The target was D-dopachrome decarboxylase from Branchiostoma.

Target sequence: MPLAHIKTNLSPDQFSDDFMKETSQMIAELLEKEEWRVTVHVDAGQRMLRAGSFEPYIQFEIAAIKSFDDEADKEKYSKAFFDYLSEKLPVKYDRIVVIFHRLASEDVGIKGTLNSILVKK

Starting nanobody (the binder, numbered sequentially along its chain): EVQLVESGGGQVETGGSLRLSCQASGSTSSIRLMAWFRQRPGKEREFVATIAMSDGRTTYGSSVKGRFTISRDNAKSTVYLQMNSLKPEDTAVYYCYAQGKWDESWGQGTQVTVSS

Backbone model:
Amino acid sequence: MPLAHIKTNLSPDQFSDDFMKETSQMIAELLEKEEWRVTVHVDAGQRMLRAGSFEPYIQFEIAAIKSFDDEADKEKYSKAFFDYLSEKLPVKYDRIVVIFHRLASEDVGIKGTLNSILVKK
Amino acid sequence: EVQLVESGGGQVETGGSLRLSCQASGSTSSIRLMAWFRQRPGKEREFVATIAMSDGRTTYGSSVKGRFTISRDNAKSTVYLQMNSLKPEDTAVYYCYAQGKWDESWGQGTQVTVSS
């Protein structure tokens, strides 16, 4: 259940439907998850100040079950996300922050119950 | 260490067309994205179009979508902006932009003036 949230001062026009779909596929491949489990949410056009500058900035937050337990995996994922974002959007590498959120299966509600309950059946 | 040279700006009447070119030189293999920005009189510099070097994906500002097309040549060192159905509000200095991993480069800009 990867949940991705892009928060940025970049224009909403930078985030086409094709970008959304490509990002969903990239996350699915990188985390080795089925794409139908991926959510991409973009908050563009936000007022953001990073390191005293209003220049382009991206805060990329991603939450997942079991994907973020290992520091070495997160370092690999961080590099992949930095490369992807700076290759697709007009934002410099040092103007990106990636935040990983570890989700416990019992903390995710889905289908009117908990993910932890569903996977045991 | 990437230098950008723009050309193709000028004066044109409403409804007309122009094609801008931007040739990159220097460390061009480091370029990840190229774009056009513009600065209209009294306004902040704004996004016009981008093209990603990895897969050729393009994006457009809402005010130009359907009228402008960004493209690149096979060598990937030159990008173009085809500007059709031009309006007076398209009058601006147009800037070529190139972005690498840690750095960015801007062209000096080329003036586009659209007369009534």

The structures and binding outcomes described here were all computed, and none was measured.

## Design 1

The CDR1 substitutions R32Y and L33V left computed binding about level with the starting nanobody, which remained the reference. Y32 lay against target S86 and E87 without arginine's salt bridge to D83 or hydrogen bond to S86. The shorter V33 reached target L89 and P90 but no longer K88. Binder Q99 lost two backbone hydrogen bonds and gained contact with target K92. The contacts did not explain why these losses were tolerated.

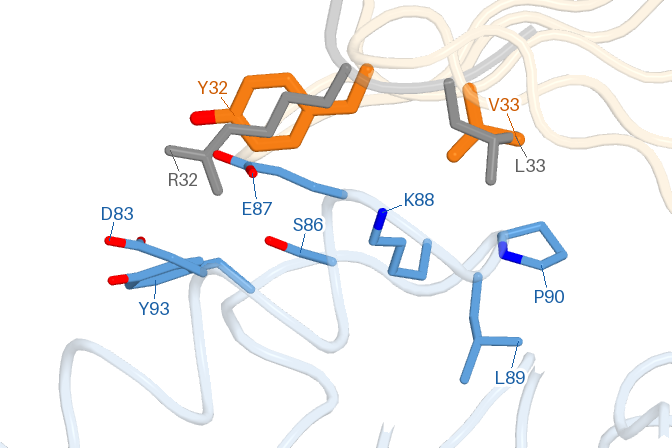
R32Y and L33V near target D83 and S86–P90, with old side chains in gray, new ones in orange and target residues in blue. In every panel, a dashed line is a polar contact in that particular model; a bond that most other predictions lack is treated as absent in the text.

## Design 2

With G100T and K101A in CDR3, computed binding went up, and this design became the reference. Neither glycine nor threonine at position 100 touched the target steadily. Like lysine, A101 rested against target Y93 and formed a backbone-to-backbone hydrogen bond with it, which needs no long side chain. Threonine may have stiffened the loop, but the unchanged contacts offered no explanation.

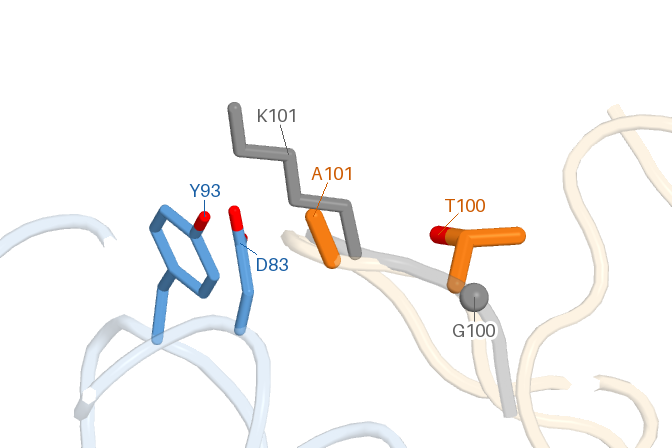
G100T and K101A with target D83 and Y93.

## Design 3

R32V in CDR1 and T59K in CDR2 sent computed binding sharply down, and the complex could not be modelled reliably. Valine could not reproduce the bonds from R32 to target D83 and S86, although design 1 had tolerated their loss. Its short, branched shape may have fitted poorly, or lysine may have crowded target Q14, which T59 had only grazed.

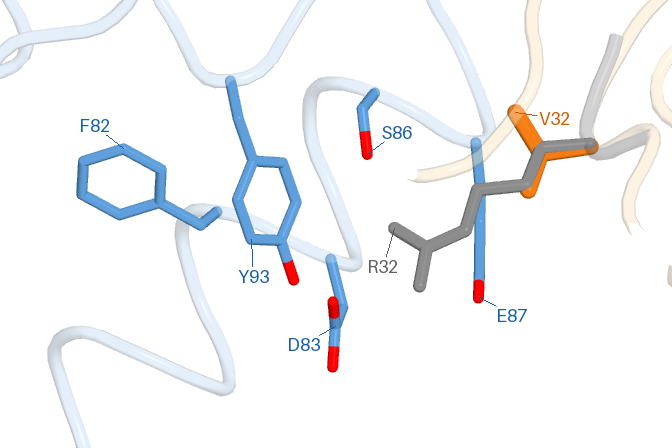
R32V, laid onto the reference pose, near target D83, S86 and E87.

## Design 4

Computed binding fell steeply with the CDR3 pair Y97V and A101G, leaving no dependable binding geometry. Binder Y97 had rested against target P90, a favorable pairing of aromatic and proline rings that valine cannot supply. Glycine removed the methyl group beside target Y93 and may have loosened the backbone bonded to it. Either could have been responsible.

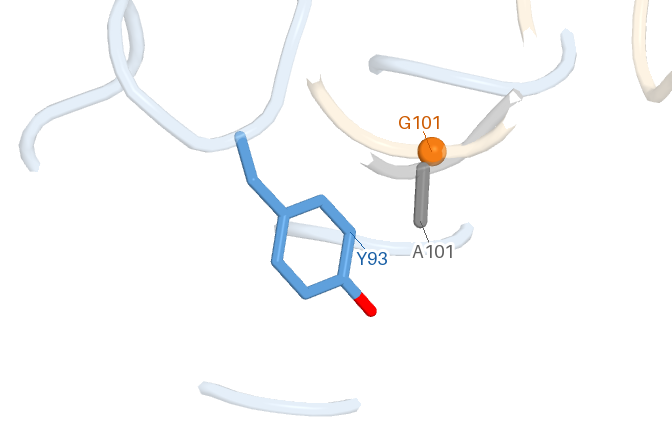
A101G, laid onto the reference pose, beside target Y93.

## Design 5

Combining S54E in CDR2 with Y97W drove computed binding far down, and the nanobody's placement became uncertain. S54 had lain at the fringe of target E87 and K88, so glutamate would have met both a like and an opposite charge. Tryptophan preserved an aromatic ring for target P90 but may have been too bulky there.

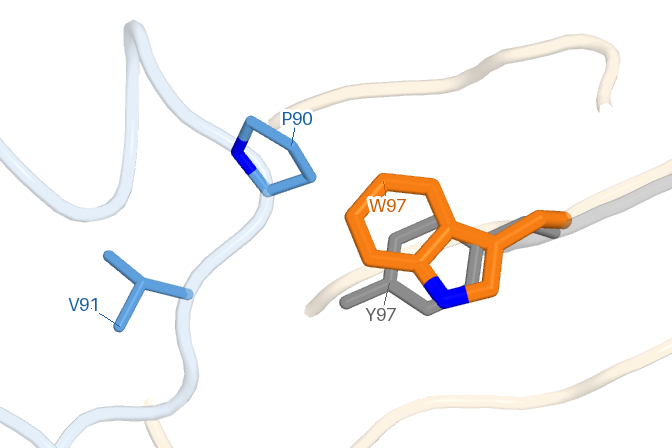
Y97W with target P90 and V91.

## Design 6

The CDR2 substitutions R57E and T59Q brought a large drop in computed binding, with no trustworthy model of the complex. R57 had formed a salt bridge with target E22 while lying near the like-charged K88. Charge reversal plausibly turned the attraction to E22 into repulsion, though the longer glutamine near target Q14 may also have contributed.

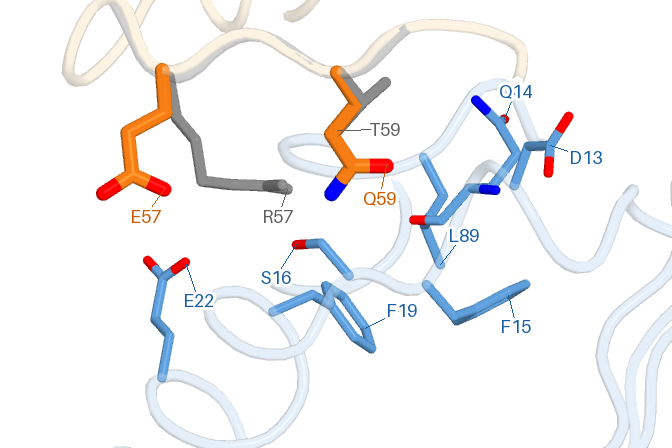
R57E and T59Q, laid onto the reference pose, near target Q14, F19 and E22.

## Design 7

R57M alone raised computed binding and was carried forward into a new reference. Methionine gave up the salt bridge with target E22 and instead settled against D18, F19 and E22, while binder L33 gained contact with target E87. A flexible, uncharged side chain probably suited this mixed surface because it could cover the F19 ring without placing a positive charge beside K88.

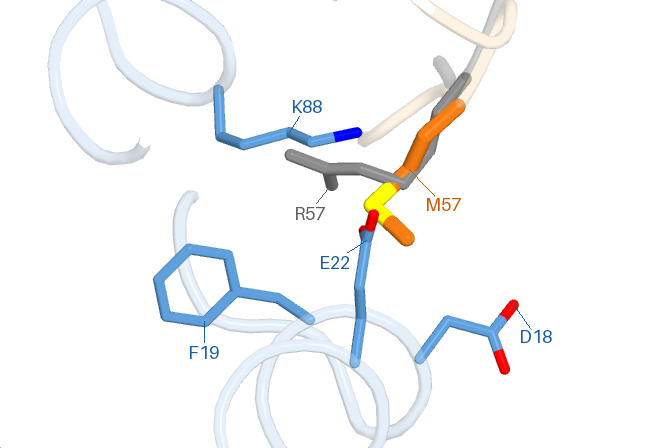
R57M with target D18, F19, E22 and K88.

## Design 8

After T50D in CDR2, computed binding went down sharply and no convincing arrangement emerged. T50 had made only marginal contact with target Q14 and K88. Aspartate might have paired with the lysine, but the result suggested that a charge was poorly accommodated here, perhaps because binding would shield it from water.

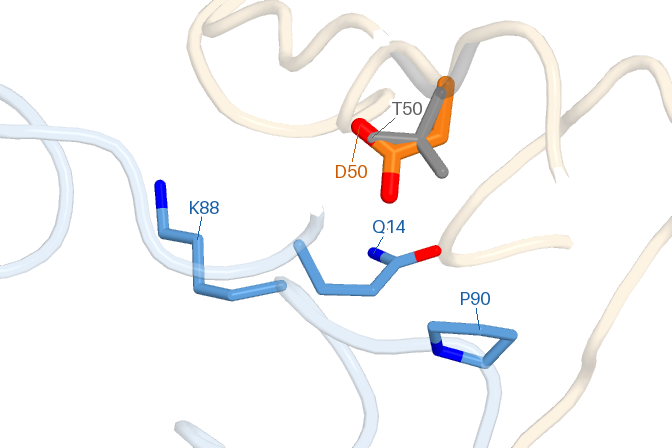
T50D, laid onto the reference pose, near target Q14, K88 and P90.

## Design 9

L33P and the CDR2 substitution D55A lowered computed binding greatly. Leucine had covered target E87 through P90, whereas proline only skimmed that stretch, and binder F37 lost contact with target P90. Alanine removed both a salt bridge to target K88 and an unfavorable approach to E22. New contacts elsewhere, including a hydrogen bond from binder S54 to target E87, apparently did not compensate.

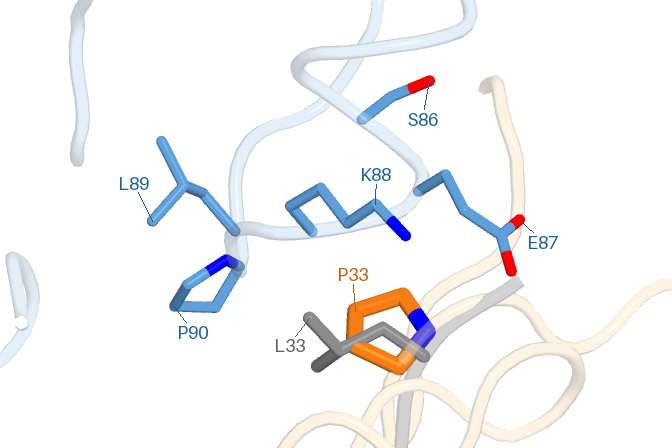
L33P with target S86–P90.

## Design 10

Computed binding held about steady with R32M and S54K, and the reference was unchanged. M32 lay along target D83, S86 and E87 without arginine's polar bonds, while K54 merely brushed E87 and formed no salt bridge. As in design 1, covering this helix seemed to be enough at position 32.

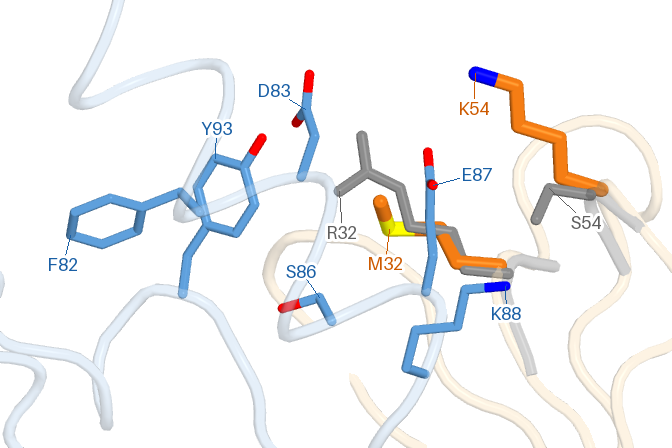
R32M and S54K near target D83, S86, E87 and K88.

## Design 11

A101N and W102D in CDR3 took computed binding far below the reference. N101 retained the backbone hydrogen bond and contact with target Y93. D102 bonded to the backbone of target D94, but it replaced a broad ring lying across Y93 and D94 with a negative charge beside another. Binder R32 also lost its hydrogen bond to target S86. Losing tryptophan seemed the likelier cause, although it was not tested alone.

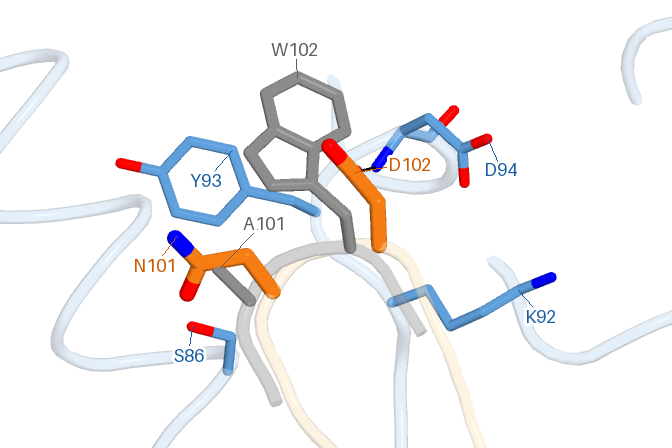
A101N and W102D near target K92, Y93 and D94.

## Design 12

With L33S alone, computed binding dropped steeply and the complex could no longer be placed with confidence. Leucine had spanned target E87, K88, L89 and P90, where a helix gives way to a loop. Serine was probably too small and polar to cover this largely nonpolar patch.

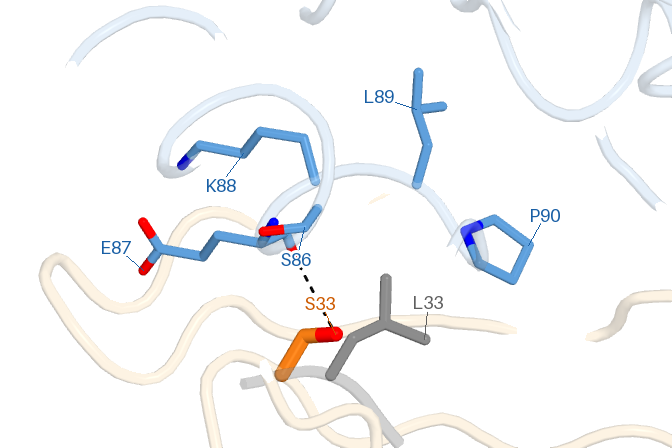
L33S with target S86–P90.

## Design 13

L33D together with T59I also produced a large fall in computed binding and an unresolved binding mode. Aspartate would have put a charge against target L89 and P90, close to the acidic E87, which was a plausible cause given design 12. T59 had only lightly touched target D13, Q14 and S16, and the effect of isoleucine could not be separated.

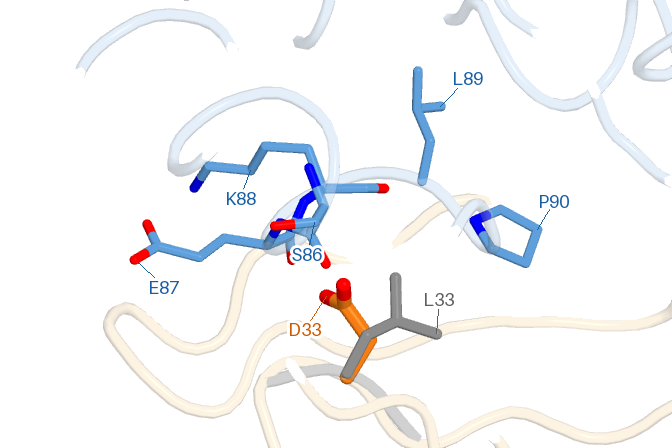
L33D, laid onto the reference pose, near target S86–P90.

## Design 14

S30E in CDR1 and E104S in CDR3 moved computed binding up, making this design the reference. Position 30 had no stable target contact before or after. S104 kept the contact with target K92 while removing a negative charge near target E55, and binder Q99 gained contact with K92. Relief of that repulsion was a reasonable explanation, though neither substitution was isolated.

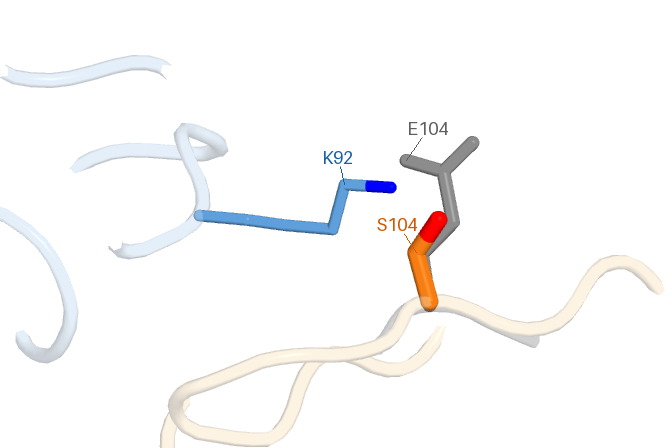
E104S with target K92.

## Design 15

Computed binding went far down with L33Y and the CDR3 substitution Q99V. Y33 covered target E87 through P90 and hydrogen-bonded to the backbone of E87 and K88. V99 still touched target P90, V91 and K92 but could not make glutamine's hydrogen bonds to the backbone of S86, L89 and V91. Binder R32 lost its salt bridge and F37 its P90 contact, while binder E44 gained a salt bridge to target R47, suggesting that the nanobody had shifted.

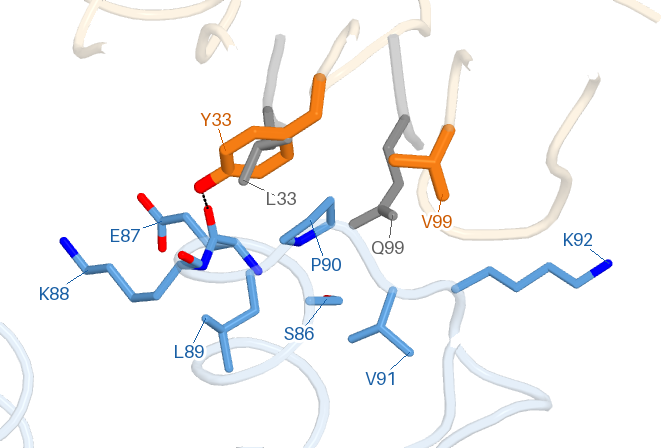
L33Y and Q99V with target S86–K92.

## Design 16

A52S in CDR2 and D103I in CDR3 made little difference to computed binding and were not retained. Serine added a hydrogen bond to the backbone of target E87, which alanine had scarcely reached. That bond may only have replaced one with water. Position 103 stayed at the edge of target K92 with either side chain.

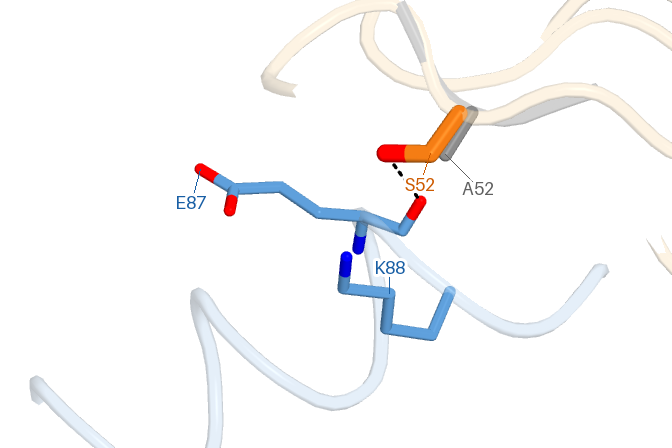
A52S with target E87 and K88.

## Design 17

R32K left computed binding essentially unchanged, so the reference kept arginine. Lysine formed salt bridges with target D83 and E87 and stayed against S86 and E87, but lost the hydrogen bond to S86. The extra ion pair brought no evident benefit, consistent with the earlier tolerance of tyrosine and methionine.

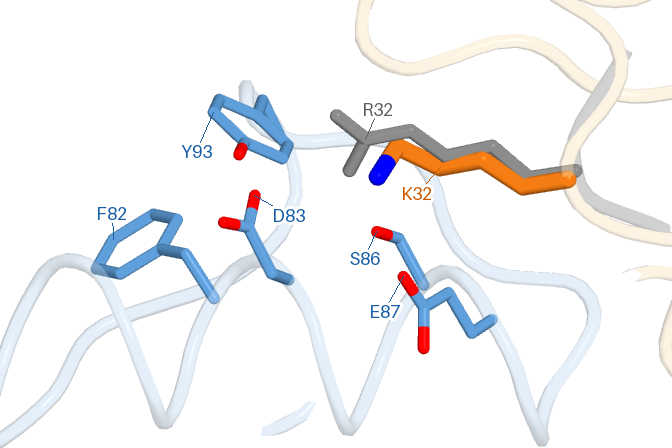
R32K near target D83, S86 and E87.

## Design 18

On its own, L33V brought computed binding down. Valine still touched target E87 through P90, but binder F37, M57 and W102 lost contact with target P90, F19 and D94, respectively. The shorter side chain may have altered how the whole nanobody sat. Design 1 had tolerated valine, but alongside R32Y and in an earlier background.

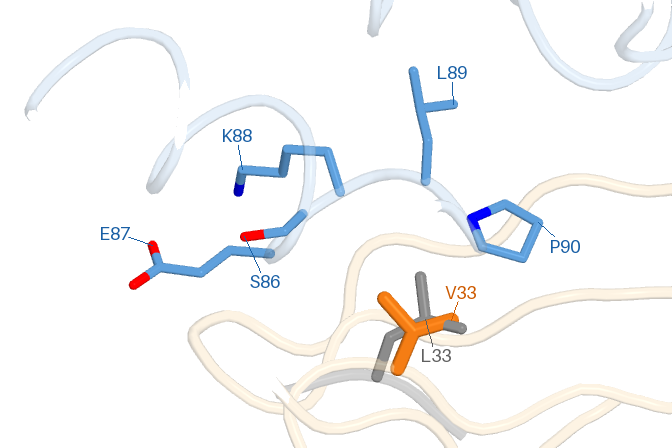
L33V with target S86–P90.

## Design 19

The CDR3 pair D103S and S104P caused a large decline in computed binding. S103 lost a faint contact with target K92, and P104 hardly reached it. Binder Q99 lost its hydrogen bonds to the backbone of target S86 and L89, along with its P90 contact. Proline may have distorted CDR3 enough to displace Q99.

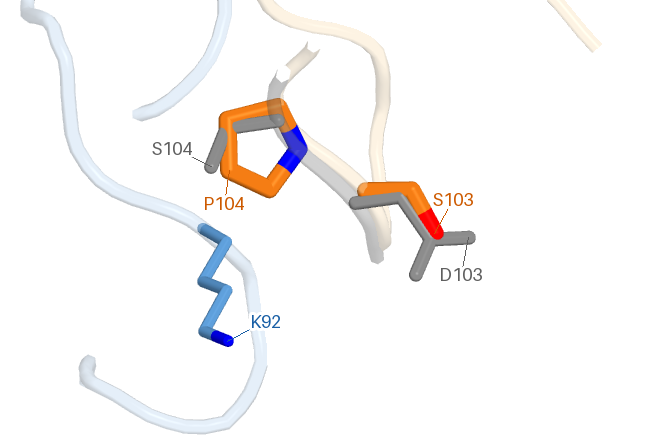
D103S and S104P with target K92.

## Final design and target preferences

Design 14 was the best overall, carrying S30E, R57M, G100T, K101A and E104S. Its computed binding was far above that of the starting nanobody, and its interface was predicted with confidence.

Final sequence: EVQLVESGGGQVETGGSLRLSCQASGSTSEIRLMAWFRQRPGKEREFVATIAMSDGMTTYGSSVKGRFTISRDNAKSTVYLQMNSLKPEDTAVYYCYAQTAWDSSWGQGTQVTVSS

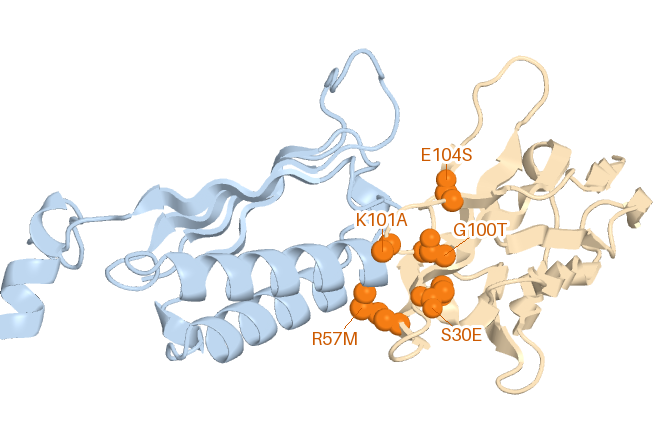
The final complex, with the target in pale blue, the binder in pale orange and side chains differing from the start as orange spheres.

The predictions favored a binder that closely covered the target's helix end and loop from S86 to D94. Leucine was preferred at binder position 33, against target K88, L89 and P90, with binder F37 and Y97 also meeting P90. In CDR3, the best design kept Q99 to hydrogen-bond with the target backbone, the backbone of residue 101 to pair with target Y93, and W102 to cover Y93 and D94. The support for Y97, Q99 and W102 came only from paired substitutions. Binder F47 and S62 at target D13 and Q14 were never varied.

Nearby, the predictions favored uncharged methionine at binder position 57 against target F19 and, as part of a pair, neutral serine at 104 beside target K92. Binder position 32 accepted arginine, lysine, methionine or tyrosine along the helix, and extra polar bonds from positions 32 or 52 gave no clear gain. The predictions argued against shrinking L33 or making it polar, and against aspartate at 50. With less certainty, they also disfavored acidic residues at 57 or 102, proline at 33 or 104, and larger side chains at 59.